Scientist: The binder covers a patch of 3-hydroxyacyl-[acyl-carrier-protein] dehydratase from Anaeroplasma where the N-terminal loop, a strand and a helix present hydrophobic side chains, with charged residues nearby.

The target sequence is: MLYNKEDIKRIIPHREPMLLLDEILEVNVLEDGNIIVKGKKTFTGEEDFFKGHFPNLPVVPGVLVLEAIAQTGAVYCLSLEENKGKNVFLVGADNIKWRRSILPKEEVYITITQGRVRHGLGKAHGEAYVDGCLACQADLVVAIR

The starting design, an 85-residue minibinder, is: SAAEEAAFNAEYLRMIQTLMAEVPQIFAPGLSMKERKKKLRIAEAKAKVLQLGWKRMTPSVKKELKKAKRMVKAARKELKRREAQ

Folding the sequences together gives this model.
């Protein structure tokens, strides 16, 4: 584990109920120079959005899984000295697929692979896994400003 | 736990030592300037990523990271010098 939740809160501005990341497991540089960031989130089932999503059928909203993926990349981006004090905005997403539902108590493992940020814009590919199975994928565009 | 901190530092030391071994390879014979610049950018990225673990590093692992960072900076300067020729 590289960062716990307190470390993450020191790096990104997100707070409950919109802090959707428990841990950063590792950050590595791939052979092509891209960065891979690995994160972890477990939704407890006690989060207020389960009251509406759905009554008597608690399922993690797919858009919040996408947000959790984006926050994982934001931890790396905002951990860099040149980006301190900035914000990360999700400005695009493509090729989004949700391949299974995510339930309370399931451990969600997130990977995001990202290239260099150019002119305040970055592209990334994110995935979320439960029990070793792909649950969500997306290609993301983020702005750092 | 003490065991978790020791495993963390052992892994970071291994990665730092790998980076230090990779830096001289930027200047291996037969590489184009484009290939050398790519290797340098990767070495710089690795140094930045390793720095993220700083707060959990022991003083000895921090010392090794400082050494690796100096090697990367020196490689940047040398590559710039060669490009100017």
């Amino acid at each position: 584990m590289l960062y716990n939740k307190e470390d993450i809160k020191r790096i990104i501005p997100h707070r409950e109920p919109m802090l959707l990341l428990d841990e950063i497991l590792e950050v590595n540089v791939l052979e092509d120079g891209n960065i891979i960031v690995k994160g972890k989130k477990t939704f407890t089932g006690e989060e207020d959005f389960f009251k509406g999503h759905f009554p008597n059928l608690p399922v993690v909203p797919g858009v919040l899984v996408l947000e959790a993926i984006a926050q994982t990349g934001a931890v790396y981006c905002l951990s860099l000295e040149e980006n301190k004090g900035k914000n990360v905005f999700l400005v695009g997403a493509d090729n989004i697929k949700w391949r299974r539902s995510i339930l309370p108590k399931e451990e969600v493992y997130i990977t995001i692979t990202q290239g260099r940020v150019r002119h305040g814009l970055g592209k990334a590919h994110g995935e979320a896994y439960v029990d070793g199975c792909l649950a969500c994928q997306a290609d993301l565009v983020v702005a750092i400003r | 736990s003490a065991a978790e901190e020791a495993a963390f530092n052992a892994e970071y030391l291994r990665m730092i030592q790998t980076l230090m071994a990779e830096v001289p390879q930027i200047f291996a014979p037969g590489l184009s300037m484009k290939e050398r610049k790519k290797k340098l950018r990767i070495a710089e990225a690795k140094a930045k990523v390793l720095q993220l673990g700083w707060k959990r590093m022991t003083p000895s692992v921090k010392k090794e990271l400082k050494k690796a960072k100096r090697m990367v900076k020196a490689a940047r300067k040398e590559l710039k010098r060669r490009e100017a020729q």

How do they meet?

Colleague: Mostly through the binder's second helix. Its Ala45, Lys46 and Val49 lie against target Val29, its Val49 also meets target Val27, and its Leu52 sits among target Leu2, Val27 and Tyr76. From the first helix, binder Phe8 reaches target Leu2. All structures and outcomes here are computed predictions, plausible but unconfirmed by measurement.

Scientist: What does the replacement A45G do?

Colleague: It ranks lower than the start, which remains the running best. Binder Ala45 rests against target Val29, whereas glycine only grazes it. Losing the methyl group probably costs hydrophobic contact, and glycine may also loosen the helix.

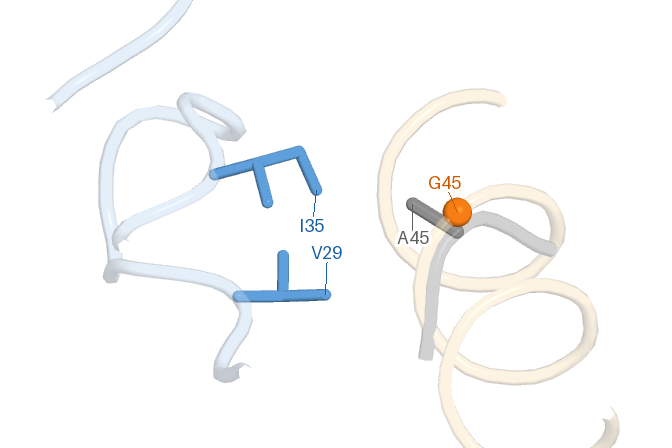
A45G beside target Val29 and Ile35, with the old side chain gray, the new one orange and target residues blue. These views use one predicted model apiece and draw its polar contacts as dashes; the text counts only contacts that most of the models share.

Scientist: How about M20K+L52M?

Colleague: That comes out ahead in the prediction and becomes the running best. Binder Met52 keeps leucine's partners, adds target Tyr3 and Ser79, and forms a backbone hydrogen bond to Tyr3. Binder Lys48 also gains contact with target Leu80. Flexible, unbranched methionine may fit this patch more closely. Position 20, in the first helix, has no lasting target contact either way, but its contribution cannot be separated out.

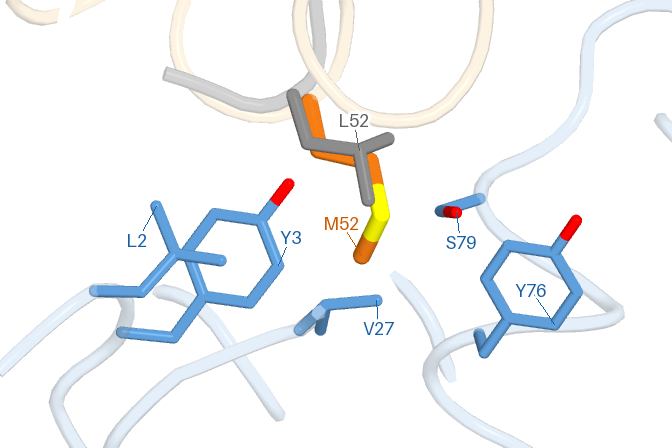
L52M among target Leu2, Tyr3, Val27, Tyr76 and Ser79.

Scientist: And K48R+K55R, both in the second helix?

Colleague: The pair ranks higher and is carried forward. Binder Arg48 stays against target Leu80 but gives up lysine's salt bridge to target Glu82. Binder Arg55 now touches target Arg10, despite their like charges. Arginines can stack their flat guanidinium groups, which might help, though neither replacement is tested alone.

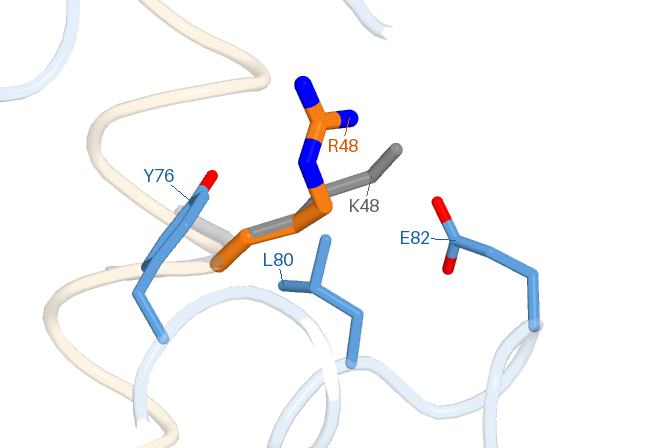
K48R with target Tyr76, Leu80 and Glu82.

Scientist: What happens with F8M+I42H?

Colleague: It falls far behind the running best. Binder Phe8 had met target Leu2, and binder Ile42 had rested on target Gly33, in a loop. The variant has no reliable placement on the target, so its contacts cannot explain the result. Disturbing two nonpolar contacts together is one possible cause.

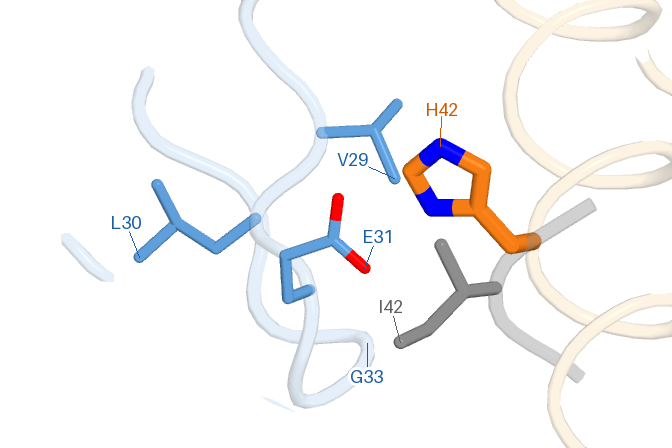
I42H near target Val29, Leu30, Glu31 and Gly33.

Scientist: What about F8M+M52L?

Colleague: This trial ranks far lower. Binder Met8 loses phenylalanine's contact with target Leu2. Binder Leu52 retains target Val27, Tyr76 and the backbone hydrogen bond to Tyr3, but no longer nestles against Leu2, Tyr3 or Ser79. Both positions thus let go of target Leu2, which may account for the size of the drop.

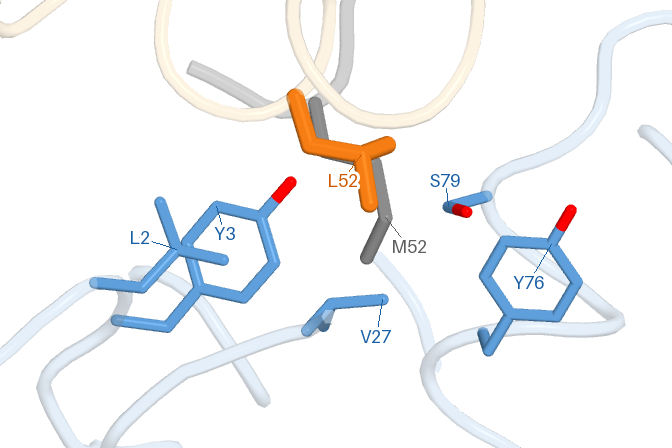
M52L with target Leu2, Tyr3, Val27, Tyr76 and Ser79.

Scientist: How does the charge reversal R55D fare?

Colleague: It comes out behind. Aspartate might be expected to attract target Arg10, but it makes no persistent target contact, while binder Arg55 lay against that residue. The shorter side chain probably cannot reach, so an opposite charge alone seems insufficient.

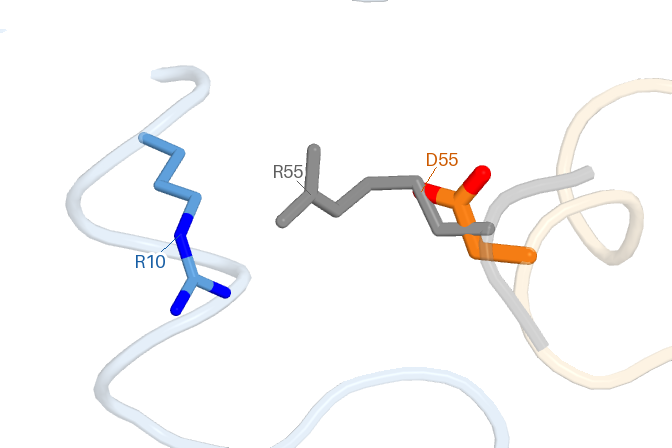
R55D alongside target Arg10.

Scientist: Where does F8V+K46Q land?

Colleague: Lower than the running best. Binder Gln46 lies against target Val29 as lysine did, but binder Val8 loses target Leu2. That points toward valine's short reach as the cause, although removing the charge at position 46 could also matter.

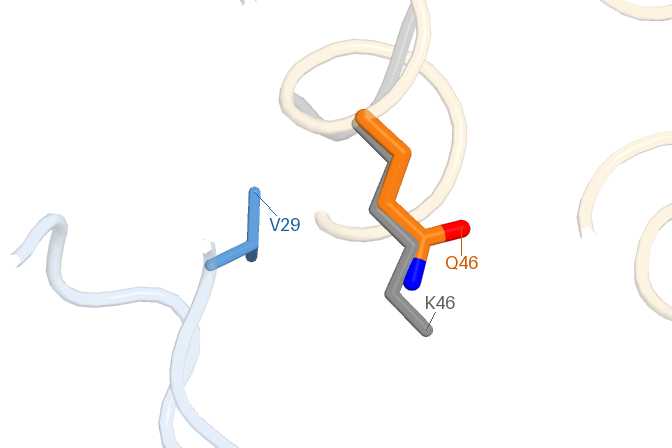
K46Q next to target Val29.

Scientist: And R48M+R56N?

Colleague: The prediction puts it far behind. Binder Met48 preserves the contact with target Leu80. Binder Arg56, however, had hydrogen-bonded to the backbone of target Met1, and the shorter asparagine merely brushes target Leu2. That lost bond is a plausible cause, though the binder also sheds two positive charges.

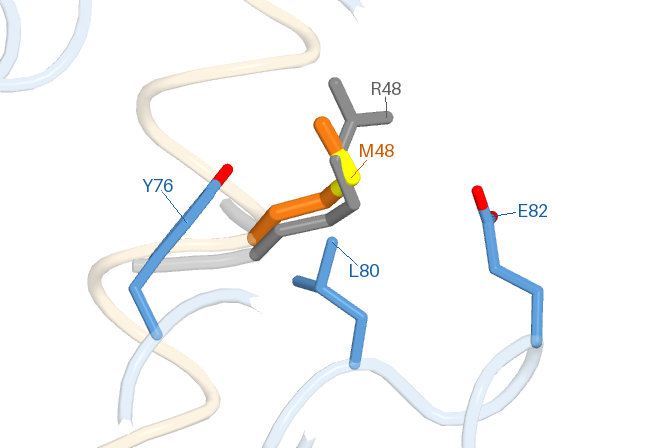
R48M near target Tyr76, Leu80 and Glu82.

Scientist: What does K38T+M52T give?

Colleague: A design that ranks far lower and cannot be positioned with confidence. In the running best, binder Lys38, on the second helix, touches target Asp32, while binder Met52 spans the hydrophobic patch. Threonine is short, beta-branched and less suited to helices, so either replacement could be responsible.

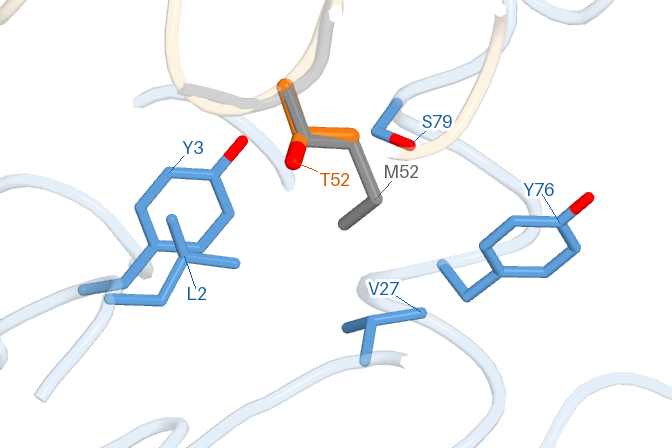
M52T laid onto the earlier design's pose, with target Leu2, Tyr3, Val27, Tyr76 and Ser79.

Scientist: What about K38Y by itself?

Colleague: It comes out far behind, showing that position 38 is sensitive on its own. No dependable arrangement emerges, so tyrosine's contacts are unknown. A flexible, positive lysine presumably suits the acidic loop around target Asp32 better than a bulky aromatic ring does.

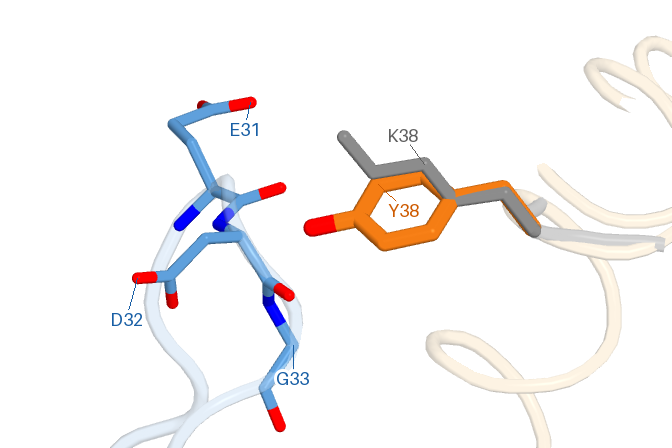
K38Y superimposed on the earlier design's pose, beside target Glu31, Asp32 and Gly33.

Scientist: How does I42L+M52L compare?

Colleague: It ranks lower. Binder Leu42 only skims target Val29, Leu30, Glu31 and Gly33, where isoleucine sat against Gly33. Binder Leu52 keeps target Leu2 this time, along with Val27, Tyr76 and the backbone hydrogen bond, but loses close packing with Tyr3 and Ser79. Both replacements remain hydrophobic, which suggests that shape matters.

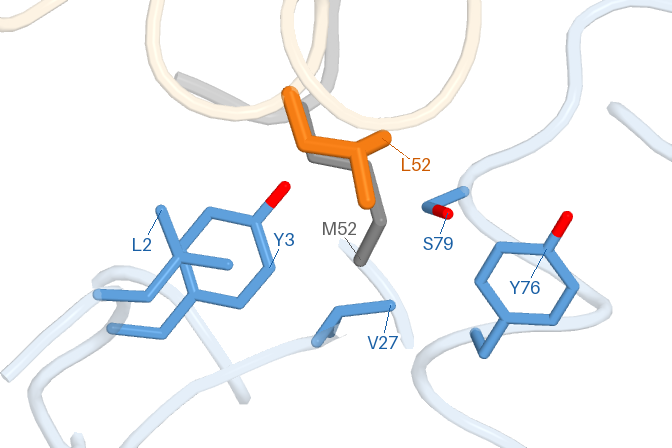
M52L amid target Leu2, Tyr3, Val27, Tyr76 and Ser79.

Scientist: And F8Y+R41E?

Colleague: Far behind in the prediction, with no trustworthy placement. Binder Arg41, in the second helix, sits near target Arg116, so glutamate could in principle relieve repulsion. Tyrosine adds a polar hydroxyl to the binder ring that meets target Leu2. Without new contacts to compare, the loss cannot be assigned to either.

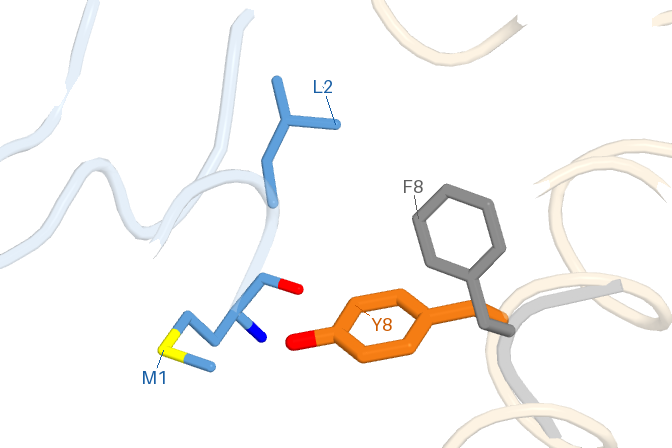
F8Y overlaid on the earlier design's pose, with target Met1 and Leu2.

Scientist: What does M15R do, in the first helix?

Colleague: It ranks higher and becomes the running best. Binder Met15 had no sustained contact with the target, whereas arginine hydrogen-bonds to the backbone of target Val27 and to target Asn28. Its length and hydrogen-bond donors seem well suited to the polar groups of this strand. The gain comes even though binder Arg55 stops resting against target Arg10.

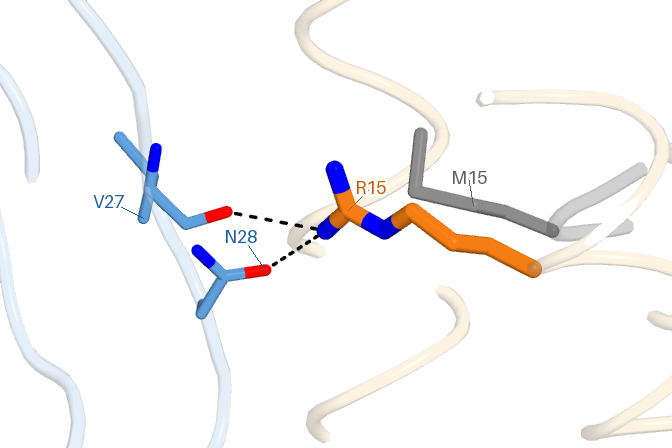
M15R with target Val27 and Asn28.

Scientist: From there, how does Y12F+V49I fare?

Colleague: It comes out behind. Binder position 12, in the first helix, grazes target Leu2 with either ring. Binder Ile49 adds target Asn28 to Val27 and Val29, binder Ile42 gains target Val29, and binder Arg55 regains target Arg10. These added contacts do not explain the drop.

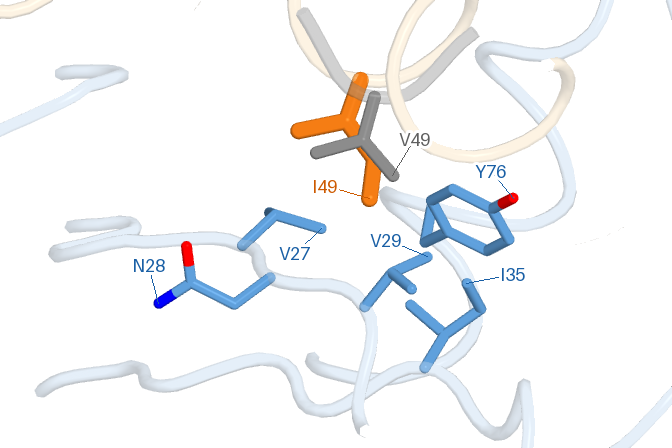
V49I with target Val27, Asn28, Val29, Ile35 and Tyr76.

Scientist: And Y12F+M52W?

Colleague: That ranks far lower. Binder Phe12 now settles against target Leu2, and binder Arg55 forms a salt bridge with target Asp7. Binder Trp52 touches target Tyr3, Ile24, Val27, Val75, Tyr76 and Ser79, but loses Leu2 and the backbone hydrogen bond to Tyr3. The large ring may shift the helix unfavorably, though Y12F could share the blame.

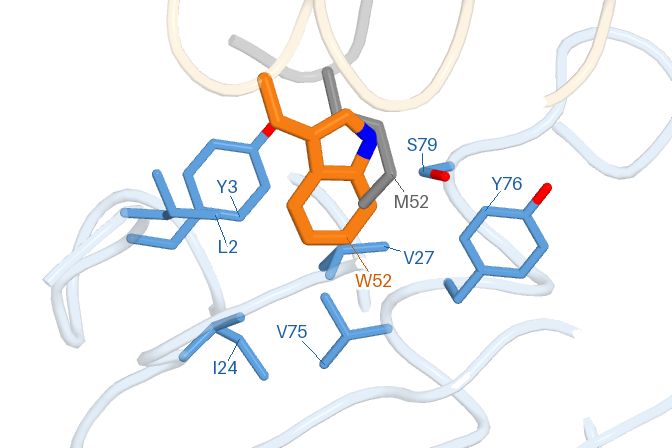
M52W among target Leu2, Tyr3, Ile24, Val27, Val75, Tyr76 and Ser79.

Scientist: What is the result of K38I+M52Q?

Colleague: It finishes far behind, and its position on the target is uncertain. Isoleucine removes the binder's positive charge beside target Asp32. Glutamine is about as long as methionine but would bring a polar amide among target Leu2, Val27 and Tyr76. Either mismatch could contribute.

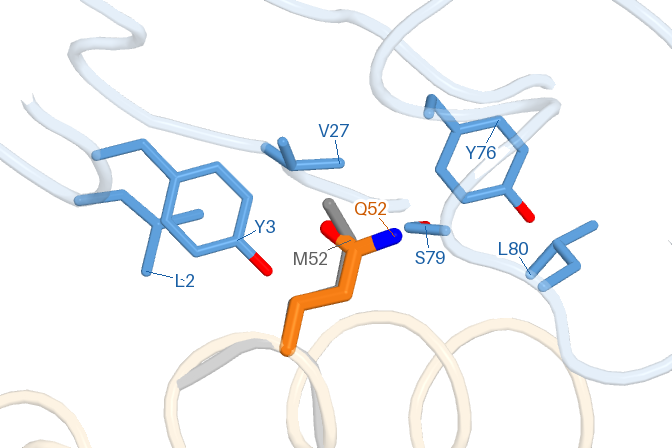
M52Q laid onto the earlier design's pose, with target Leu2, Tyr3, Val27, Tyr76, Ser79 and Leu80.

Scientist: How about V49I+G53P?

Colleague: The pair ranks lower. Binder Ile49 again adds target Asn28, binder Ile42 gains target Val29, and binder Pro53 presses on target Leu2, which glycine hardly reached. Meanwhile, binder Phe8 loses target Leu2, and binder Arg15 loses its hydrogen bond to target Val27. Proline may distort the second helix and displace the first, but its effect is not isolated.

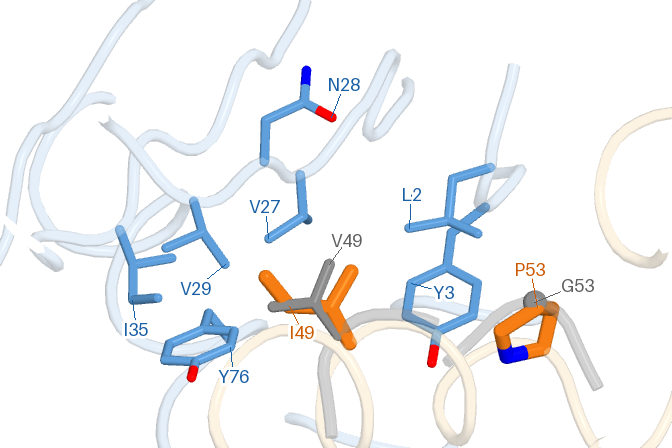
V49I+G53P with target Leu2, Tyr3, Val27, Asn28, Val29, Ile35 and Tyr76.

Scientist: Which design is best overall?

Colleague: The one carrying M15R+M20K+K48R+L52M+K55R. It ranks far higher than the start, and its interface is predicted with confidence.

Its sequence is: SAAEEAAFNAEYLRRIQTLKAEVPQIFAPGLSMKERKKKLRIAEAKARVLQMGWRRMTPSVKKELKKAKRMVKAARKELKRREAQ

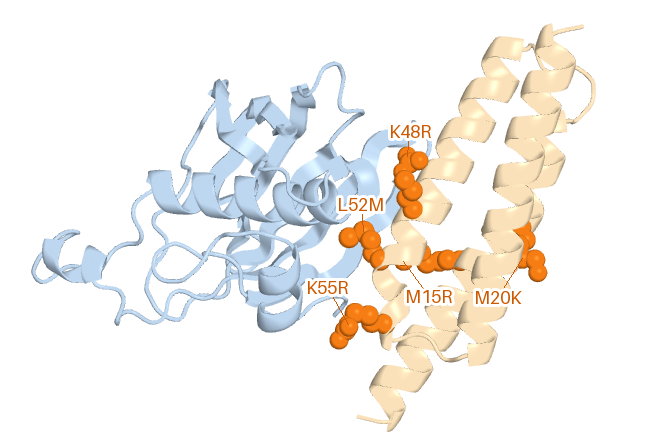
The whole final complex, with the target pale blue, the binder pale orange and side chains that differ from the start as orange spheres.

Scientist: So what does this target want from a binder?

Colleague: The predictions favor a closely fitted hydrophobic center. That means flexible methionine at binder position 52 among target Leu2, Tyr3, Val27 and Tyr76, phenylalanine at 8 against target Leu2, and isoleucine at 42 over target Gly33. Along the strand, the binder's small Ala45 and Val49 join its Lys46 in covering target Val29.

Around that center, they favor long, positive binder side chains: Arg15 hydrogen-bonding to target Val27 and Asn28, Lys38 beside target Asp32, Arg48 against target Leu80, Arg55 near target Arg10, and Arg56 reaching the backbone of target Met1. The evidence is cleanest at binder positions 15, 38, 45 and 55, where replacements come singly.

The predictions argue against glycine at binder position 45, tyrosine at 38 and aspartate at 55. Less directly, the paired trials discourage replacing binder Phe8 or Ile42, enlarging Val49, shortening Arg56, putting proline at 53, or placing a polar or very bulky residue at 52. They also suggest that extra contacts or a seemingly complementary charge are not enough to make a design rank higher.